# Antibody Fv replacements against Sm D3

The target was small nuclear ribonucleoprotein Sm D3 from Stramenopiles: TVGVPISLLHEGEGRTVTVELKNGEVYRGHLAESEDSMNCQLSDVVLTQRDGQKAKLELVYVRGSQIKLVILPDILKNSPLLGKV

The starting Fv, numbered sequentially along each chain, was: VH: QVQLQQSGPRLVRPSQTLSLTCAISGDSVTADYVRWSWIRQSPSRGLEWLGRTEYDEEWFNDYAVSVKSRITVNPDTSRNQFTLQLNSVTPEDTALYYCARSTYYEEGQRRHYFDYWGQGTLVTVSS VL: QSALTQPASVSGSPGQSITISCTGTSSNIGLSNLVNWYQQHPDKAPKVLLYEVSKRPSGVSSRFSGSKSGNTASLTISGLQAEDQADYHCSSPSRRPNRVFGGGTKLTVL

The two are predicted to dock like this:
């Protein structure tokens, strides 16, 4: 698996995650739902734009194809799922 | 006990600015995970969210597209209140105006609803 | 025009069950489970009945239940009582950072 296996992404549900998009935008918020395609629904999001400007968004749907990087809480770094990659 | 007390004029002339104040007791306008909103109600449009302010290390505002060019919601930390300013009003802005609190994270659980409302202010826009 | 469509009125007799629908699009009701229902008696501010489709805040009777399928959310009131006579409003976030409401449903208890 590449850096974030689908099962590990699902373990991030209910937690605050950071999602960087290929266009340079960064979304930090509560991972409410994630799909096997890497599509994610985030709530209570702080969006940081490429120029550093911030906005608060109540609910955001991010398509997996637009995601460059997902940063999960440190507690998930010791997940057994990572050890089996 | 959180209470929201509204004040402001009940009659405003067209083209003028509608200004309302919502005083907060039992909570702080800078409370964590809390949003402070203005919502209006009319027979023709029902309930209509207008905008909000919230504090998260800095102030964030968000406004409904329908009023975005005319609205400002301002917090006042020294008086523990927030205000609505709606510029260039027309008779279509006649409505019952409410301020309301919502939370998105409370007691370890996410709650996304308006839990406390002001008493309502009926504002008539008429010449 | 309201972003979410509700029937203008619904009626029922005491003891019956009634259901109020709230229909939107994939950009609001279909977007999430953050759908709420509010009860509003005459001359009073709205009061939350349900949040996250079907969850009840403390103090709300189990006679109130909710569900959602696709772009339609539903509020069901069982064992209808006279005090249930009120307006009912649904609410949802939408894809833009807005909260939208239905047009409201007046429930009459016969």
């Amino acid at each position: 698996t590449v850096g974030v296996p689908i099962s590990l992404l699902h373990e991030g549900e209910g937690r605050t995650v950071t999602v960087e998009l290929k266009n340079g935008e960064v979304y930090r918020g509560h991972l409410a739902e994630s799909e096997d395609s890497m599509n994610c629904q985030l709530s209570d999001v702080v969006l940081t734009q490429r120029d550093g400007q911030k906005a608060k968004l109540e609910l955001v749907y991010v398509r997996g194809s637009q995601i460059k990087l997902v940063i999960l809480p440190d507690i998930l770094k010791n997940s057994p799922l990572l050890g089996k990659v | 006990q959180v209470q929201l007390q509204q004040s402001g004029p009940r009659l405003v002339r067209p083209s003028q600015t509608l200004s309302l104040t919502c005083a907060i007791s039992g909570d702080s306008v800078t409370a964590d995970y809390v949003r402070w909103s203005w919502i209006r109600q009319s027979p023709s449009r029902g309930l209509e969210w207008l905008g909000r302010t919230e504090y998260d290390e800095e102030w964030f505002n968000d406004y409904a597209v329908s009023v975005k060019s005319r609205i400002t919601v301002n917090p006042d930390t020294s008086r523990n209140q927030f205000t609505l300013q709606l510029n260039s009003v027309t008779p279509e802005d006649t409505a019952l105006y409410y301020c309301a609190r919502s939370t998105y994270y409370e007691e370890g659980q996410r709650r996304h609803y308006f839990d406390y409302w002001g008493q309502g202010t009926l504002v008539t826009v008429s010449s | 025009q309201s972003a979410l469509t509700q029937p203008a009125s619904v009626s029922g007799s005491p003891g019956q069950s009634i259901t109020i629908s709230c229909t939107g699009t994939s950009s609001n009701i279909g977007l999430s489970n953050l759908v709420n229902w509010y009860q509003q008696h005459p001359d009073k501010a709205p009061k939350v009945l349900l949040y996250e489709v079907s969850k009840r805040p403390s103090g709300v009777s189990s006679r109130f239940s909710g569900s959602k399928s696709g772009n339609t959310a539903s509020l069901t009131i069982s064992g209808l009582q006279a005090e249930d006579q009120a307006d009912y409003h649904c609410s949802s976030p939408s894809r833009r950072p807005n909260r939208v409401f239905g047009g409201g449903t007046k429930l009459t208890v016969l």

All structures and binding outcomes described here were computed, not measured.

## Around target H30, L59 and Y61

The first mutant combined R to K at heavy position 110 with S to G at light position 32. Heavy R110 had hydrogen-bonded to target H30 and S43 and lain against H30, while light S32 had rested on target L59. The paired change seemed to do little to predicted binding, and the starting design remained the reference. Heavy K110 stayed against target H30 without the hydrogen bonds, and light G32 only grazed the target. A new salt bridge from heavy E58 to target K54 may have offset those losses.

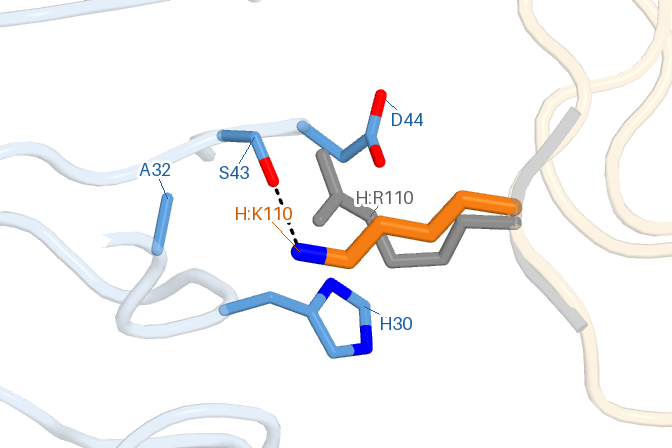
R to K at heavy position 110, with the old side chain gray, the new one orange, and target H30, A32, S43 and D44 blue. These views use one predicted model apiece and draw its polar contacts as dashes; the text counts only contacts that most of the models share.

Next came R to L at light position 95, where arginine had brushed target L59 and Y61. Once leucine was introduced, the predicted interaction strengthened, and this mutant became the reference. Leucine touched the same residues just as lightly, while heavy H112 settled against target D44. A nonpolar side chain probably suited the hydrophobic patch better than a charged one.

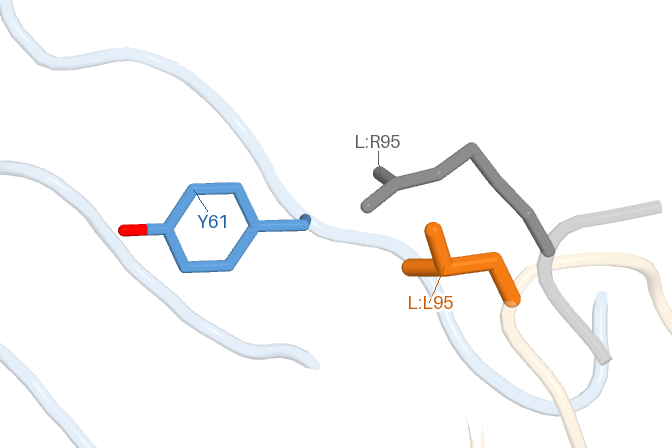
R to L at light position 95, beside target Y61.

The same loosely engaged site then received L to M at light position 95. When introduced, methionine had essentially no effect on predicted binding, so leucine stayed. Light M95 made no lasting target contact, suggesting that leucine's faint contacts contributed little at this stage.

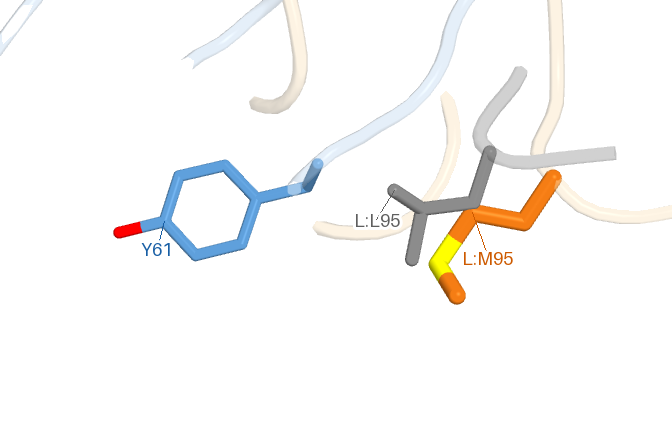
L to M at light position 95, beside target Y61.

## Target D44, K56, E58 and their surroundings

F to M at heavy position 60 was paired with Y to D at heavy position 104. The phenylalanine had covered target K54, A55 and K56, and the tyrosine had leaned on target D44 and hydrogen-bonded to K56. Modeled together, the replacements appeared to impair binding severely. No reliable bound structure emerged. Losing two aromatic rings and placing a carboxylate near target D44 were both plausible causes.

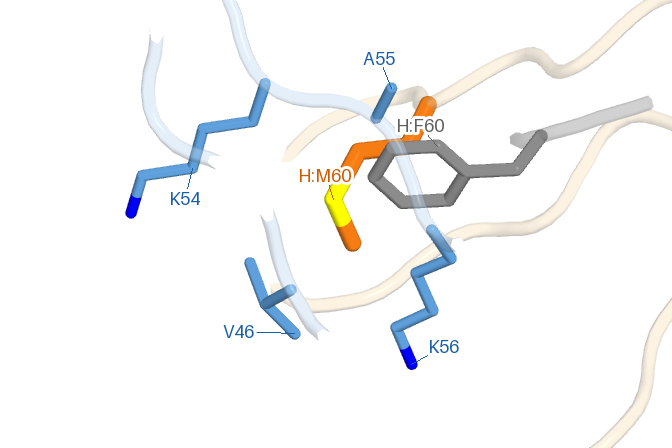
F to M at heavy position 60, with target V46, K54, A55 and K56.

Another mutant carried S to V at light position 94 and R to H at light position 99. The serine had skimmed target L59, and the arginine had formed a salt bridge with target E58. The change seemed to hurt predicted binding badly, and the complex could not be modeled with confidence. Histidine, shorter and mostly neutral, probably could not sustain the bridge, though valine may have contributed.

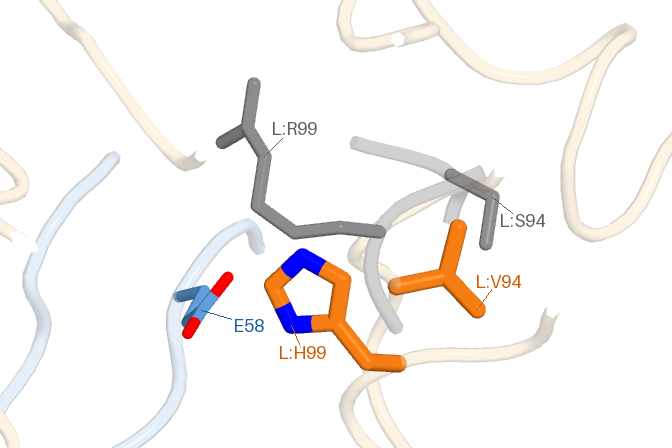
R to H at light position 99 and S to V at light position 94, with target E58.

E to D at heavy position 58 accompanied R to K at heavy position 110. In the reference, heavy E58 grazed target K54, while heavy R110 lay against target H30, hydrogen-bonded to it and formed a salt bridge with target D44. Once both were introduced, the predicted interaction weakened sharply, leaving no dependable structure. Lysine's earlier tolerance cast suspicion on the aspartate, but the background and accompanying replacement had differed, so the cause remained open.

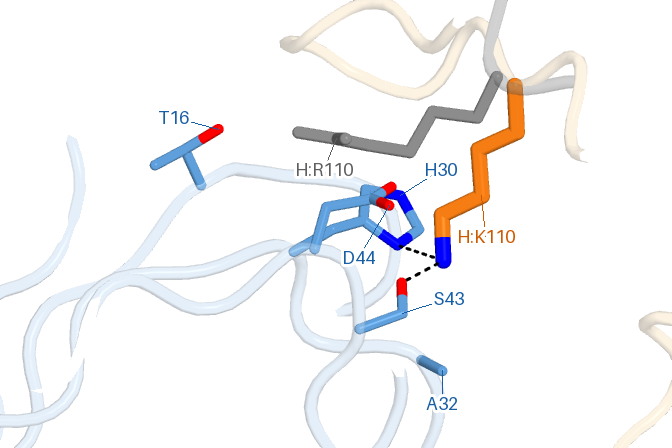
R to K at heavy position 110, with target T16, H30, A32, S43 and D44.

H to R at heavy position 112 replaced a ring that sat against target D44 and hydrogen-bonded to it. When introduced, arginine impaired predicted binding. Its contacts could not be established, but histidine's compact shape may have mattered more than an added positive charge.

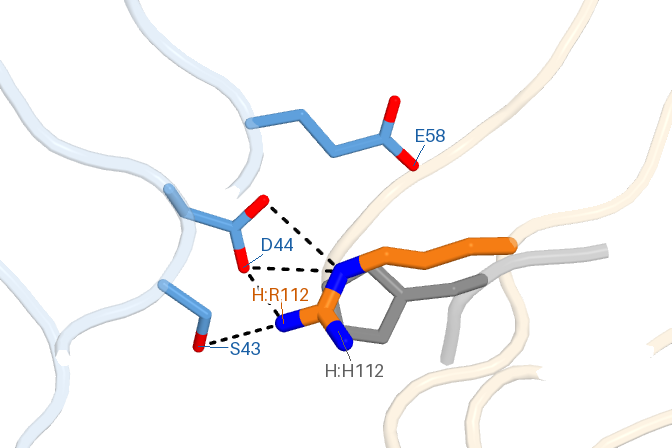
H to R at heavy position 112, with target S43, D44 and E58.

R to H at heavy position 35 altered a salt-bridge partner of target D44. Modeled alone, it appeared to impair binding greatly. No trustworthy arrangement of the complex resulted, but the position likely needed arginine's reach and charge.

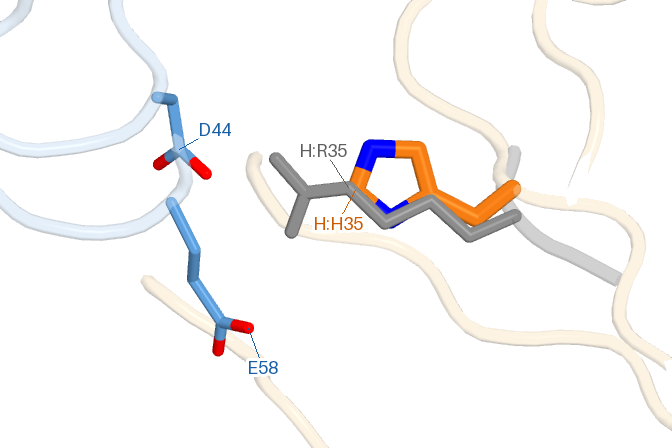
R to H at heavy position 35, with target D44 and E58.

R to Y at heavy position 52 came with L to Y at light position 31. The arginine had formed a salt bridge with target E58, while the leucine had contacted target L59 and made a backbone hydrogen bond to target Q41. The double change seemed to hurt predicted binding a great deal, and the binder's placement became uncertain. A lost charge pair, crowding by the larger light-chain residue, or both could have been responsible.

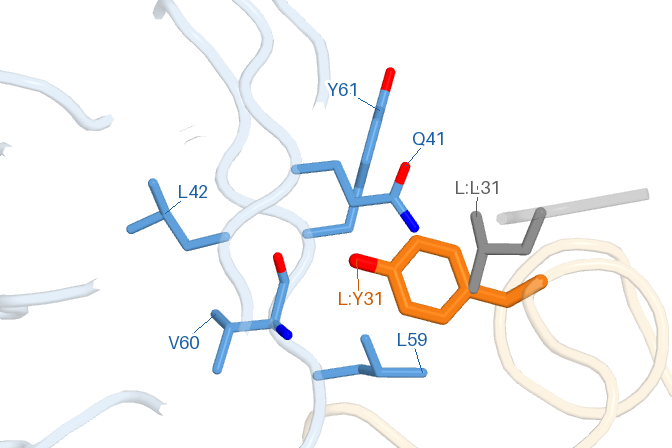
L to Y at light position 31, with target Q41, L42, L59, V60 and Y61.

Y to F at heavy position 104 removed the hydroxyl from the residue that lay against target D44 and hydrogen-bonded to target K56. Once it was introduced, the computed interaction weakened. The ring still met target D44, but the hydrogen bond disappeared, as did the salt bridge from heavy R110 to target D44. The hydroxyl apparently helped organize this polar network.

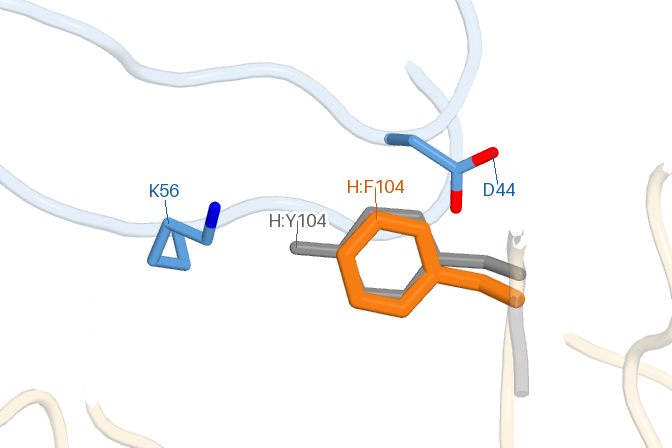
Y to F at heavy position 104, with target D44 and K56.

E to W at heavy position 54 was combined with S to F at light position 32. The glutamate had lain along target K56 in a salt bridge, and the serine had touched target L59. When introduced, the pair severely impaired predicted binding and yielded no credible bound structure. Loss of the bridge or the bulk of either ring may have explained it.

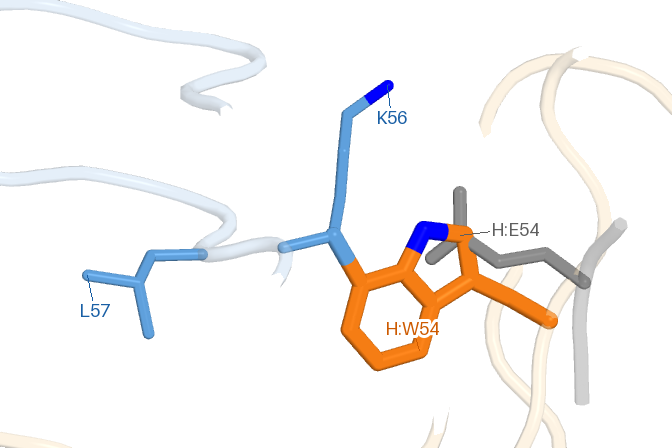
E to W at heavy position 54, with target K56 and L57.

## Target S43 and the light-chain loops

L to Y at light position 34 was tried with P to L at light position 97. Light L34 had made no persistent contact, and light P97 had only brushed target E58. Modeled together, they appeared to enhance binding, and both entered the reference. Light Y34 pressed against target S43 and hydrogen-bonded to it, while light L97 had no stable contact. Light L31 also closed onto target Y61, and light L95 onto target L59 and V60. Tyrosine's longer reach was the likelier explanation, although removing proline could have let the loop settle.

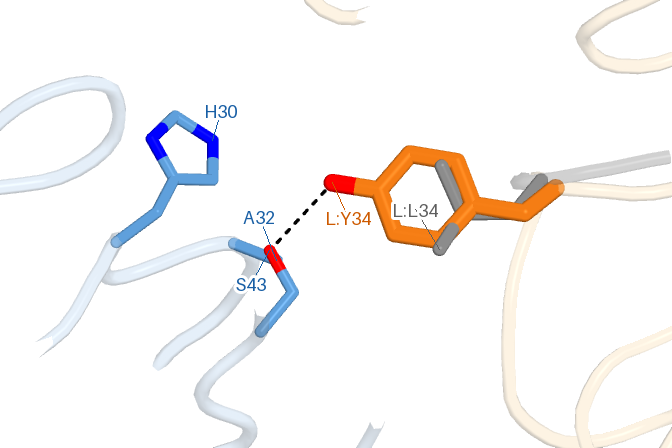
L to Y at light position 34, with target H30, A32 and S43.

Q to E at heavy position 109, a site without sustained target contact, was joined by Y to L at light position 34, the partner of target S43. The change seemed to hurt predicted binding. Heavy E109 remained unengaged, light L34 scarcely reached target S43, and light L95 lost its packing against target L59. The missing tyrosine was the more likely cause.

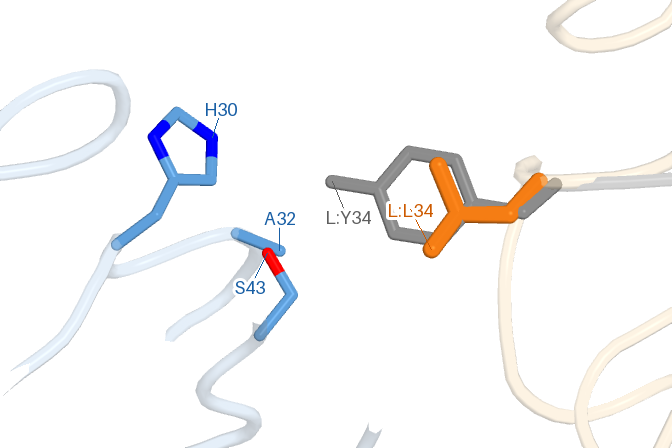
Y to L at light position 34, with target H30, A32 and S43.

Y to N at light position 34 and L to K at light position 95 followed. The tyrosine had engaged target S43, and the leucine had nestled against target L59, V60 and Y61. Once these were introduced, the predicted interaction weakened drastically, and new contacts could not be assigned. Asparagine may have been too short, while lysine returned a charge to the hydrophobic patch.

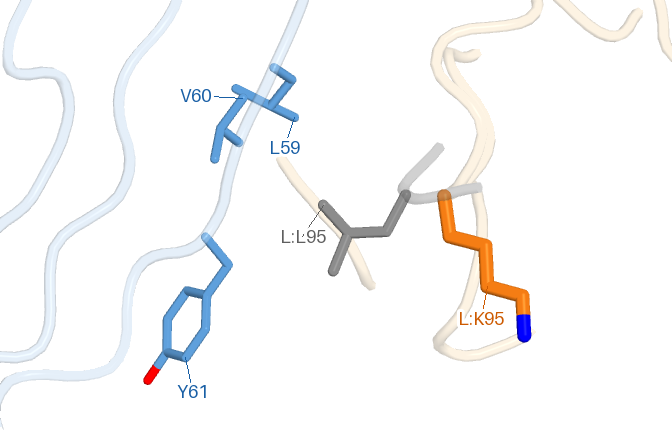
L to K at light position 95, with target L59, V60 and Y61.

A to S at heavy position 31 was paired with Y to L at light position 34. The alanine had no regular target partner, whereas the tyrosine hydrogen-bonded to target S43. When introduced, the pair impaired predicted binding. Heavy S31 made no lasting contact, and light L34 merely grazed target S43. Seeing this decline alongside two different peripheral replacements strengthened the case for light Y34.

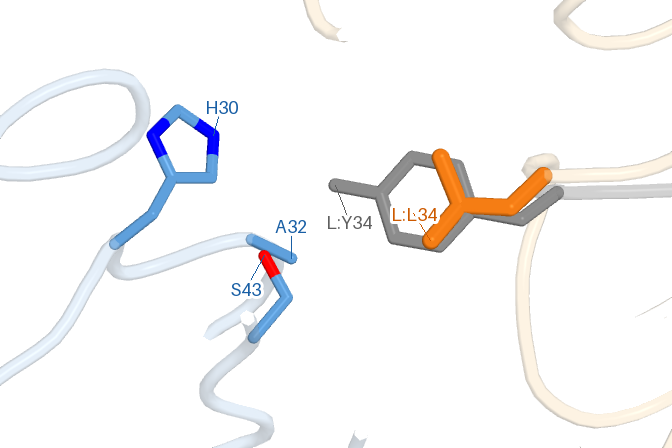
Y to L at light position 34, near target H30, A32 and S43.

N to D at light position 28 came with N to G at light position 98. Light N28 had lacked a consistent contact, and light N98 had skimmed target E58. Modeled together, they appeared to enhance binding, and this mutant became the reference. Neither new residue held a target contact. Heavy R35 now lay against target E58, though also near the like charge of target K56, and light Y34 gained packing against target L59 as light S32 lost it. The loops may have shifted, but the contacts did not clearly explain the gain.

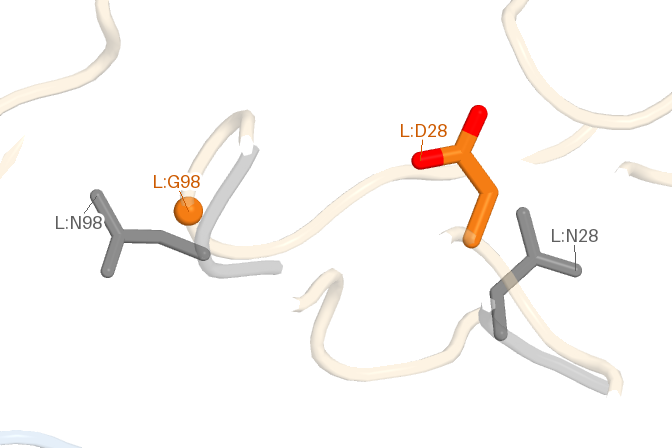
N to G at light position 98 and N to D at light position 28, with no target residue close enough to be drawn.

## The whole interface

That last mutant was the best overall: VH: QVQLQQSGPRLVRPSQTLSLTCAISGDSVTADYVRWSWIRQSPSRGLEWLGRTEYDEEWFNDYAVSVKSRITVNPDTSRNQFTLQLNSVTPEDTALYYCARSTYYEEGQRRHYFDYWGQGTLVTVSS VL: QSALTQPASVSGSPGQSITISCTGTSSDIGLSNYVNWYQQHPDKAPKVLLYEVSKRPSGVSSRFSGSKSGNTASLTISGLQAEDQADYHCSSPSLRLGRVFGGGTKLTVL

It retained five light-chain replacements: N to D at position 28, L to Y at 34, R to L at 95, P to L at 97 and N to G at 98. Its predicted binding was far better than that of the starting design, with moderate confidence in the modeled interface.

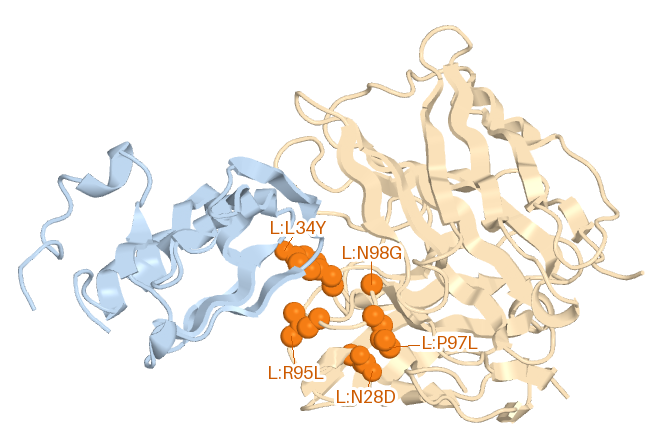
The final complex, with the target pale blue, the binder pale orange and side chains that differ from the start as orange spheres.

The predictions favored preserving a network of complementary charges. Target D44 was met by heavy R35, R110 and H112, target E58 by heavy R52 and light R99, and target K56 by heavy E54, D56 and the hydroxyl of heavy Y104, with aromatic heavy F60 alongside. Single replacements supported heavy R35, Y104 and H112 most directly, while the others rested on contacts or paired replacements.

Beside that network, the predictions favored a nonpolar side chain at light position 95, facing target L59, V60 and Y61, and probably tyrosine at light position 34 to reach target S43. They generally disfavored mutants that removed salt bridges, exchanged a fitted hydrogen-bonding residue even for a similar one, or added large rings where smaller side chains already touched the target.